# Nanobody substitutions against a bifunctional uridylyltransferase/uridylyl-removing enzyme

The target is the bifunctional uridylyltransferase/uridylyl-removing enzyme from Burkholderiales.

Target sequence: MVKCRLATIGEGLQVTVYLKDQPDLFARICSYFDQKNFSILDAKIHTTRHGYALDTFLVTEPNFANNYRDIISLIEHELTHLLSSAEPLPEPKRGRLSRLSRTFPITPTVDLRADERGQYYLLTVSANDRNGLLYAIASVLATYRISLHTAKIMTLGERVEDVFLVDGPTLNNARSQIQLETDLLDALRV

Starting nanobody, numbered sequentially along the chain: QVQLVESGGGLVQPGGSLRLSCAASGSFFEIMLSGWYRQAPGEQRESVASMLDPRHTEYADSVKGRFTISRDNAKNTVALQMNSLKPEDTAVYYCHAIVDIQGGNSEYWGQGTQVTVSS

Here is the predicted structure of the unmutated complex.
Amino acid sequence: MVKCRLATIGEGLQVTVYLKDQPDLFARICSYFDQKNFSILDAKIHTTRHGYALDTFLVTEPNFANNYRDIISLIEHELTHLLSSAEPLPEPKRGRLSRLSRTFPITPTVDLRADERGQYYLLTVSANDRNGLLYAIASVLATYRISLHTAKIMTLGERVEDVFLVDGPTLNNARSQIQLETDLLDALRV
Amino acid sequence: QVQLVESGGGLVQPGGSLRLSCAASGSFFEIMLSGWYRQAPGEQRESVASMLDPRHTEYADSVKGRFTISRDNAKNTVALQMNSLKPEDTAVYYCHAIVDIQGGNSEYWGQGTQVTVSS
């Protein structure tokens, strides 16, 4: 079940998804919005005790305001179909850096640390912005079966500062953490 | 805090109807999802009906066309109209909600109400 509306807080569209939880759900949603050239600005992920996901996304696209009713209906229809399918996800695209990013490159960083209460991990990503970056990150998290609880996407000029609240059994193993960080750094490179 | 209170359960003959009601009470909340679940003895709790709003509803295949979920936002109530009841519908029915309180989603359940379909 997919509901799309104008956001009540912030700018853009709020997309709410309710369905039985499935592997790669976040990556599948990121793939859809990447293909439609929408930017995900915020995500809240909730899994019920009985195994259902209630996921809420704040998304935007440069021209959505001109035809927002049609775009709302299209998202509801297409995303419902996508989430009902078992089709393999496409390989994440390696987007090109913008001209400004090539002028002011940053070294990608990945930081993974336990939260204040030790219940979750905070994953902080800093890199130059590019098309498909969030989907590439989501694909790595799915490979390691990382559970995502929140995502905050911040764009500061030509760089992105993303914060993810995550958990999963993989994160309790130092070797697996190092491999996860290595694969994330590789995904952040152009 | 949010509290969910069910009413309307009982004993009914096959082919009969019941209307379940769930009243939500509390302060400073938005209901993101309303639903009804059921659990028969020895079985897992299963989704019966779910609603994000009146235009976005889902039903279990076993109840489609017989059950209807509805919501009254003015009264903060959600209802389940159950028609053409079958013995297989015998279960404890639970009201379910996911509520947004100041940016945090919290899950709430009612106490359950017994529905028995028997001659």

All structures and binding outcomes here come from computation, and none has been measured experimentally.

## Step 1: Leu33 to Tyr

The nanobody's Leu33, in CDR1, rests against target Tyr18. Replacing it with Tyr gives a predicted gain, and the variant becomes the baseline.

Tyr33 keeps that contact, adds a hydrogen bond to Tyr18 and reaches target Leu54. A larger ring with a polar tip probably suits this partly aromatic, partly aliphatic strand surface.

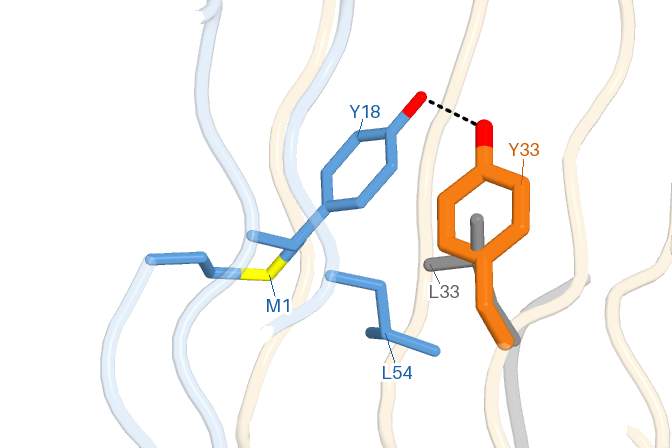
Leu33 to Tyr near target Met1, Tyr18 and Leu54, with the old side chain gray, the new one orange and target residues blue. In every panel, a dashed line is a polar contact in that particular model; the discussion ignores those that don't recur across predictions.

## Step 2: Thr57 to Ala, Asp100 to Glu

Thr57 in CDR2 only grazes target Met1, while Asp100 in CDR3 forms a salt bridge with target Lys44. The pair of substitutions underperforms in silico and is dropped.

Ala57 still grazes Met1 and Glu100 keeps the bridge, so the contacts do not explain the loss.

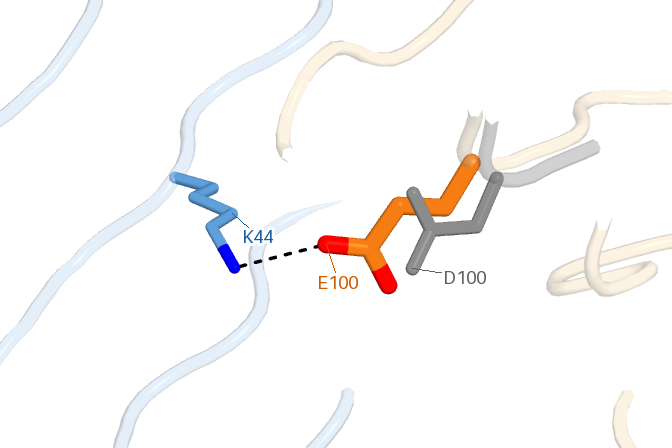
Asp100 to Glu beside target Lys44.

## Step 3: Arg55 to Glu

Arg55 in CDR2 has no lasting contact with the target. Reversing its charge is predicted to be harmless but no improvement, so the baseline stands.

Glu55 finds no partner either, which probably explains the tie. Elsewhere, the nanobody's Ile98 picks up a contact with target Thr48.

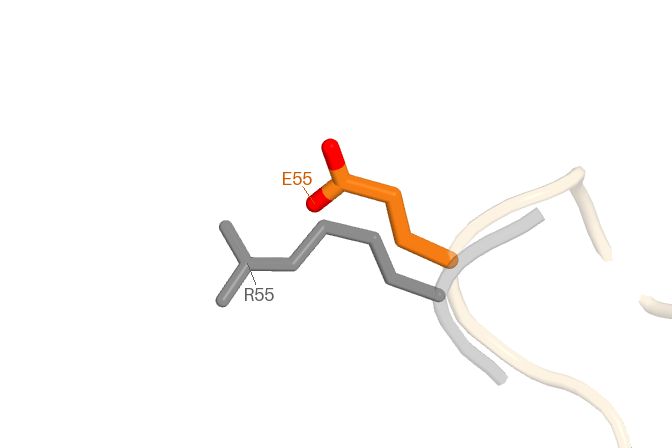
Arg55 to Glu, with no target residue near enough to draw.

## Step 4: Ile98 to Tyr, Asn105 to Ser

Both positions are in CDR3: Ile98 lies against target His46 and Leu54, and Asn105 against His46. The result is a large predicted loss, and neither substitution is kept.

Tyr98 touches the same residues, but Ser105 only brushes target Lys44, Leu54 and Thr56. The nanobody shifts, picking up other contacts while losing the hydrogen bonds from its Tyr33 and framework Tyr37 to target Tyr18, and from Tyr37 to target His50. Extra bulk at 98, weaker packing at 105, or both could be responsible.

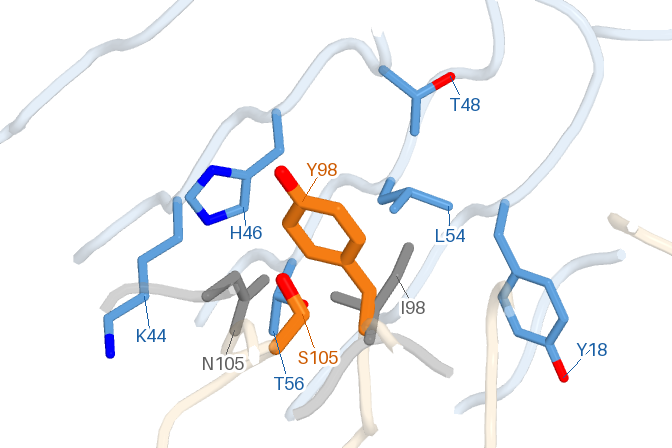
Ile98 to Tyr and Asn105 to Ser amid target Tyr18, Lys44, His46, Thr48, Leu54 and Thr56.

## Step 5: Tyr33 to Leu, Asp100 to Glu, Asn105 to Tyr

In the baseline, Tyr33 contacts target Tyr18 and Leu54, Asp100 pairs with target Lys44, and Asn105 touches target His46. This variant performs about the same in silico, leaving the baseline unchanged.

Leu33 gives up the hydrogen bond to Tyr18 and the Leu54 contact, while Glu100 retains the salt bridge. Tyr105 spreads across target Lys44, His46, Leu54 and Thr56, hydrogen bonding to the last. Broader packing at 105 may offset the reversal of step 1.

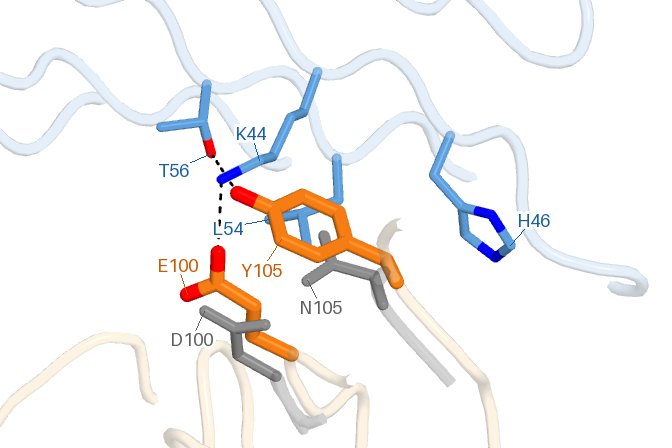
Asn105 to Tyr and Asp100 to Glu with target Lys44, His46, Leu54 and Thr56.

## Step 6: Thr57 to Ile, Gly104 to Arg, Asn105 to Leu

Thr57 skims target Met1, Gly104 in CDR3 has no stable partner, and Asn105 meets target His46. Together the substitutions outperform the baseline in silico, and all three carry forward.

Ile57 remains marginal, and Arg104 lightly touches target Tyr120, Thr150 and Leu165. Leu105 covers target Lys44, Ile45 and His46, while the nanobody's Met32 gains a contact with target Thr56. Nonpolar packing along the Lys44 strand is a plausible contributor, though no substitution is isolated.

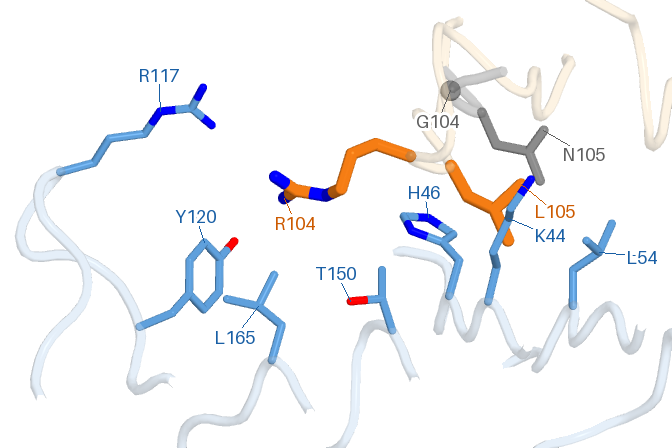
Asn105 to Leu and Gly104 to Arg with target Lys44, His46, Leu54, Arg117, Tyr120, Thr150 and Leu165.

## Step 7: Tyr33 to Arg, Asp100 to Thr, Gly103 to Arg

Tyr33 sits on target Tyr18 and Leu54, Asp100 bridges to target Lys44, and Gly103 in CDR3 lies at the edge of Lys44 and target Thr150. The combination is predicted to be very harmful and is discarded.

No reliable binding arrangement emerges, so new contacts cannot be assigned. Removing an acid and adding Arg near Lys44 may create repulsion, and Arg33 puts a charge on a largely nonpolar patch.

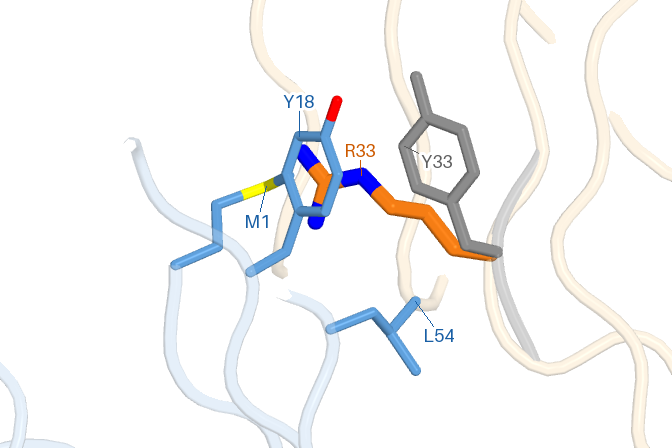
Tyr33 to Arg overlaid on the baseline pose, near target Met1, Tyr18 and Leu54.

## Step 8: Leu52 to Glu, Asp100 to Gly, Glu107 to Asp

Leu52 in CDR2 nestles among target Met1, Lys3, Thr16 and Tyr18, and Asp100 pairs with target Lys44. Glu107 in CDR3 contacts target His46 and Thr48, hydrogen bonding to His46 and the backbone of target Arg49. A large predicted loss follows, and the baseline stays.

The variant cannot be placed with confidence. Glu52 may bury a charge, Gly100 cannot form a salt bridge, and Asp107 may be too short for the old hydrogen bonds.

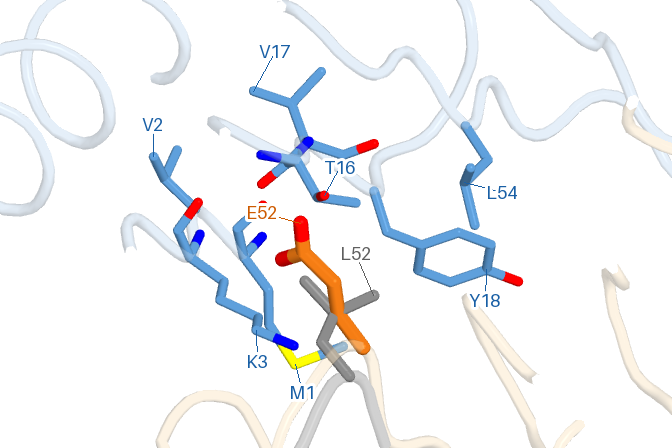
Leu52 to Glu overlaid on the baseline pose, with target Met1, Val2, Lys3, Thr16, Val17, Tyr18 and Leu54.

## Step 9: Met32 to Tyr, Leu52 to Lys, Leu105 to Trp

Met32 in CDR1 touches target Thr56, Leu52 fills the patch between target Met1 and Tyr18, and Leu105 lines target Lys44 to His46. This set underperforms badly in silico and is rejected.

The modelled complex is too uncertain to read contacts from. Lys52 would bring positive charge beside target Lys3, and the two larger rings may crowd the strands.

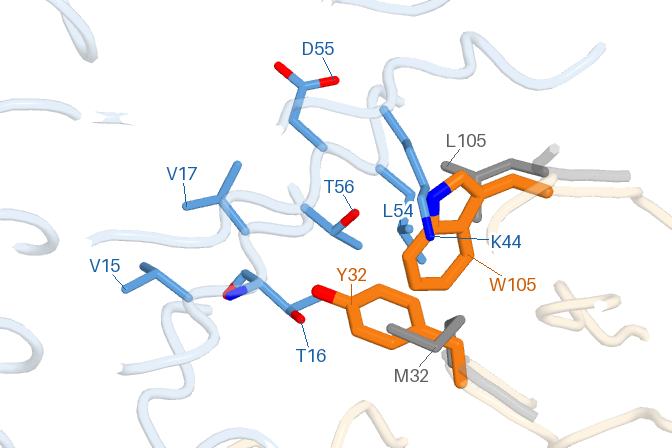
Leu105 to Trp and Met32 to Tyr overlaid on the baseline pose, with target Val15, Thr16, Val17, Lys44, Leu54, Asp55 and Thr56.

## Step 10: Ser50 to Asp, Arg55 to Glu

Ser50 in CDR2 makes only faint contact with target Met1 and Tyr18, and Arg55 still has no partner. The pair is predicted to be helpful and joins the baseline.

Asp50 settles against Tyr18, and Glu55 now forms a salt bridge with target Arg5. A more acidic CDR2 plausibly complements target Lys3 and Arg5. However, Glu55 alone made no difference in step 3, so the gain may come from Asp50, the pairing or the changed background.

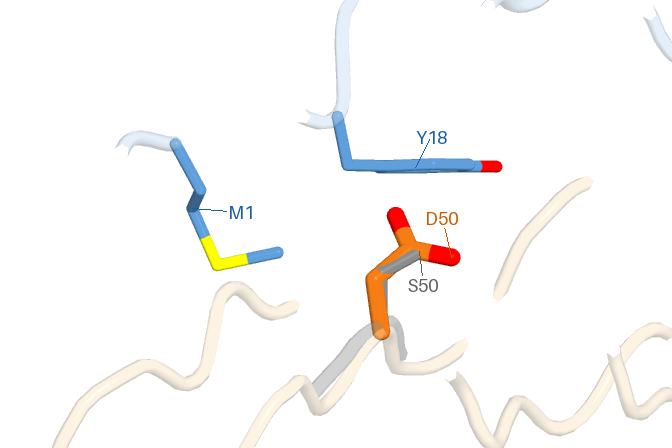
Ser50 to Asp near target Met1 and Tyr18.

## Step 11: Leu52 to Phe, His96 to Arg

Leu52 contacts target Met1, Lys3, Thr16 and Tyr18, while His96 in CDR3 just reaches target Thr48 and His50. Changing both produces a large predicted loss, so both original residues stay.

No dependable pose is found. Phe keeps position 52 hydrophobic but may be the wrong shape, and Arg96 could be unwelcome near target Arg49 and His50.

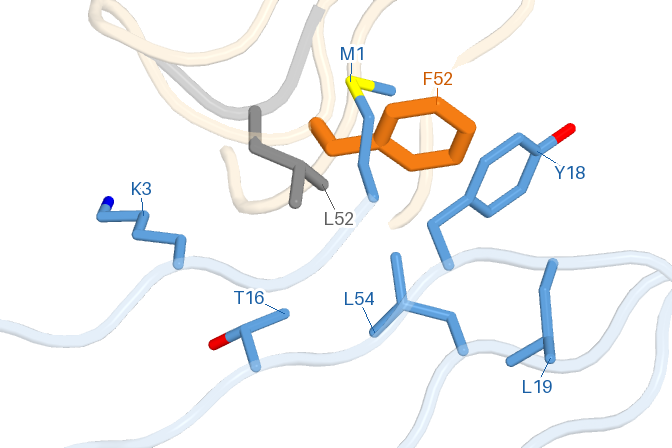
Leu52 to Phe overlaid on the baseline pose, with target Met1, Lys3, Thr16, Tyr18, Leu19 and Leu54.

## Step 12: Asp53 to Thr, Leu105 to Ile

Asp53 in CDR2 forms salt bridges with target Lys3 and Arg5, and Leu105 lies along target Lys44, Ile45 and His46. The variant underperforms by a wide margin in silico and is set aside.

Its placement on the target is uncertain. Losing the acid is a likely cause, although Ile's branching next to the backbone could also disturb CDR3.

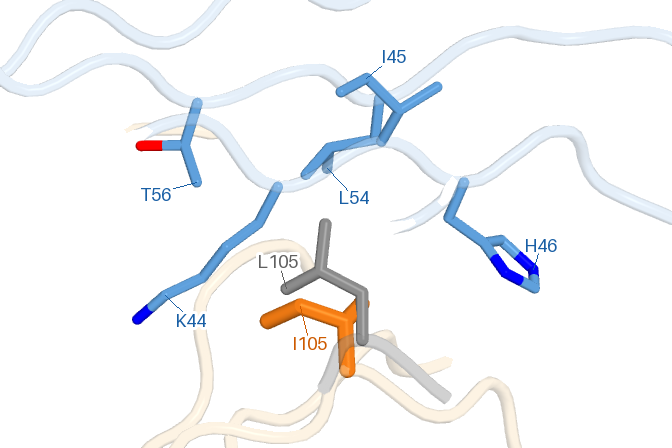
Leu105 to Ile overlaid on the baseline pose, with target Lys44, Ile45, His46, Leu54 and Thr56.

## Step 13: Tyr33 to Thr, Asp50 to Trp, Asp100 to Ser

Tyr33 and Asp50 both lean on target Tyr18, with Tyr33 also reaching target Leu54, and Asp100 holds target Lys44. These substitutions are predicted to be strongly harmful, and none is retained.

There is no trustworthy complex to inspect. Trp50 may overfill the space beside Tyr18, Thr33 offers less surface, and Ser100 lacks the charge to pair with Lys44.

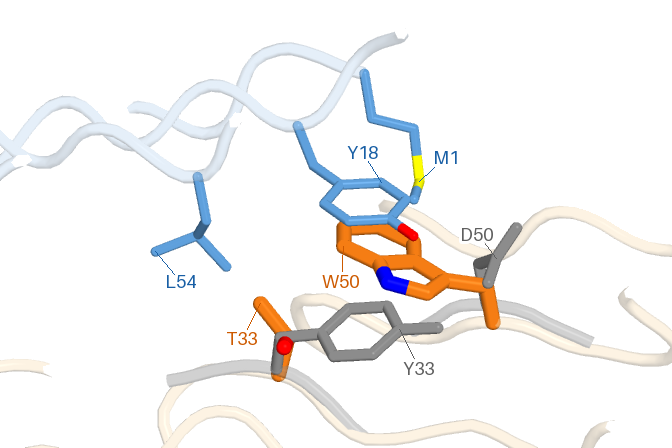
Asp50 to Trp and Tyr33 to Thr overlaid on the baseline pose, near target Met1, Tyr18 and Leu54.

## Step 14: Asp50 to Val, Leu105 to Tyr, Glu107 to Tyr

Asp50 touches target Tyr18, Leu105 covers target Lys44 to His46, and Glu107 hydrogen bonds to His46 and the target's Arg49 backbone. The outcome is a large predicted loss, and the baseline holds.

The prediction settles on no convincing arrangement. Tyr105 was accommodated in step 5, so suspicion falls more on the two lost acids, though the background differs.

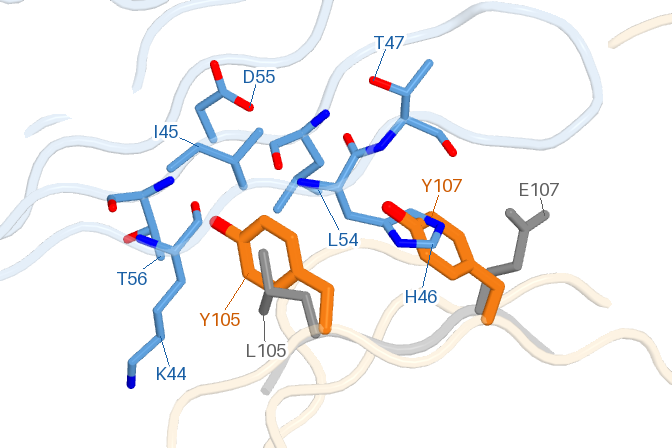
Leu105 to Tyr and Glu107 to Tyr overlaid on the baseline pose, with target Lys44, Ile45, His46, Thr47, Leu54, Asp55 and Thr56.

## Step 15: Tyr33 to Thr, Ile98 to Val

Tyr33 rests on target Tyr18 and Leu54, and Ile98 on target His46, Thr48 and Leu54. The smaller pair underperforms in silico and is not adopted.

Thr33 keeps both partners, but Val98 no longer reaches Thr48. The nanobody's Asp50 gains a hydrogen bond to Tyr18 and its Glu107 leans on target Arg49, apparently without making up for the thinner packing.

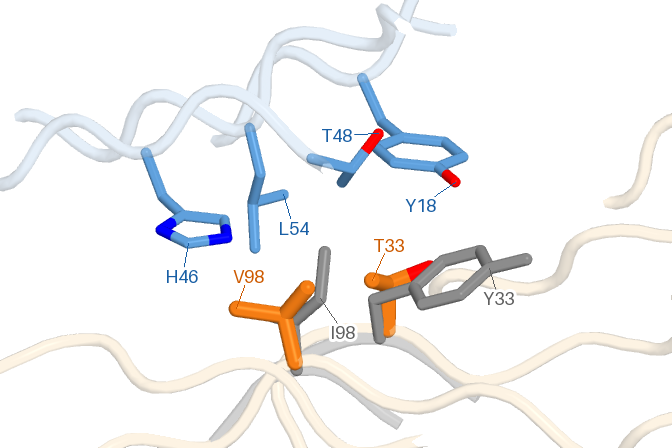
Ile98 to Val and Tyr33 to Thr with target Tyr18, His46, Thr48 and Leu54.

## What this target wants from a binder

The best design is the step 10 baseline, carrying the substitutions Tyr33, Asp50, Glu55, Ile57, Arg104 and Leu105. It far outperforms the starting nanobody in silico, with a confidently predicted interface.

Final sequence: QVQLVESGGGLVQPGGSLRLSCAASGSFFEIMYSGWYRQAPGEQRESVADMLDPEHIEYADSVKGRFTISRDNAKNTVALQMNSLKPEDTAVYYCHAIVDIQGRLSEYWGQGTQVTVSS

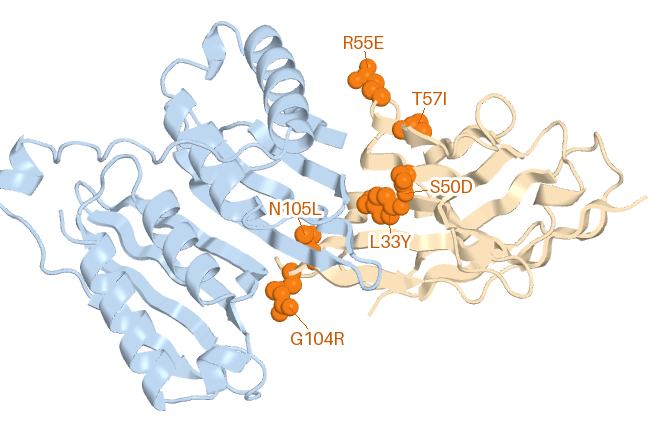
The whole final complex, with the target pale blue, the nanobody pale orange and side chains that differ from the start as orange spheres.

The predictions favor well-fitted packing across the target's strands. On the nanobody, that means Tyr33 over target Tyr18 and Leu54, Leu52 between target Met1 and Tyr18, Ile98 on target His46, Thr48 and Leu54, and Leu105 along target Lys44 to His46. Tyr33's hydrogen bond is absent from the final model, so its ring may matter more than its hydroxyl.

Around this core, they favor acids: Asp53 facing target Lys3 and Arg5, Glu55 facing Arg5, Asp100 facing target Lys44, and Asp50 beside Tyr18. Hydrogen bonds complete the interface, from Glu107 to target His46 and the Arg49 backbone, Tyr37 to target Tyr18 and His50, His56 to target Glu76 and the Val2 backbone, and Arg104 to target Tyr120.

The predictions disfavor variants that remove the acid at 53 or 100, replace Glu107 or Leu52, resize Ile98, or put positive charge into the packed core. Each of these was tried only alongside other substitutions, so the individual causes remain inferences.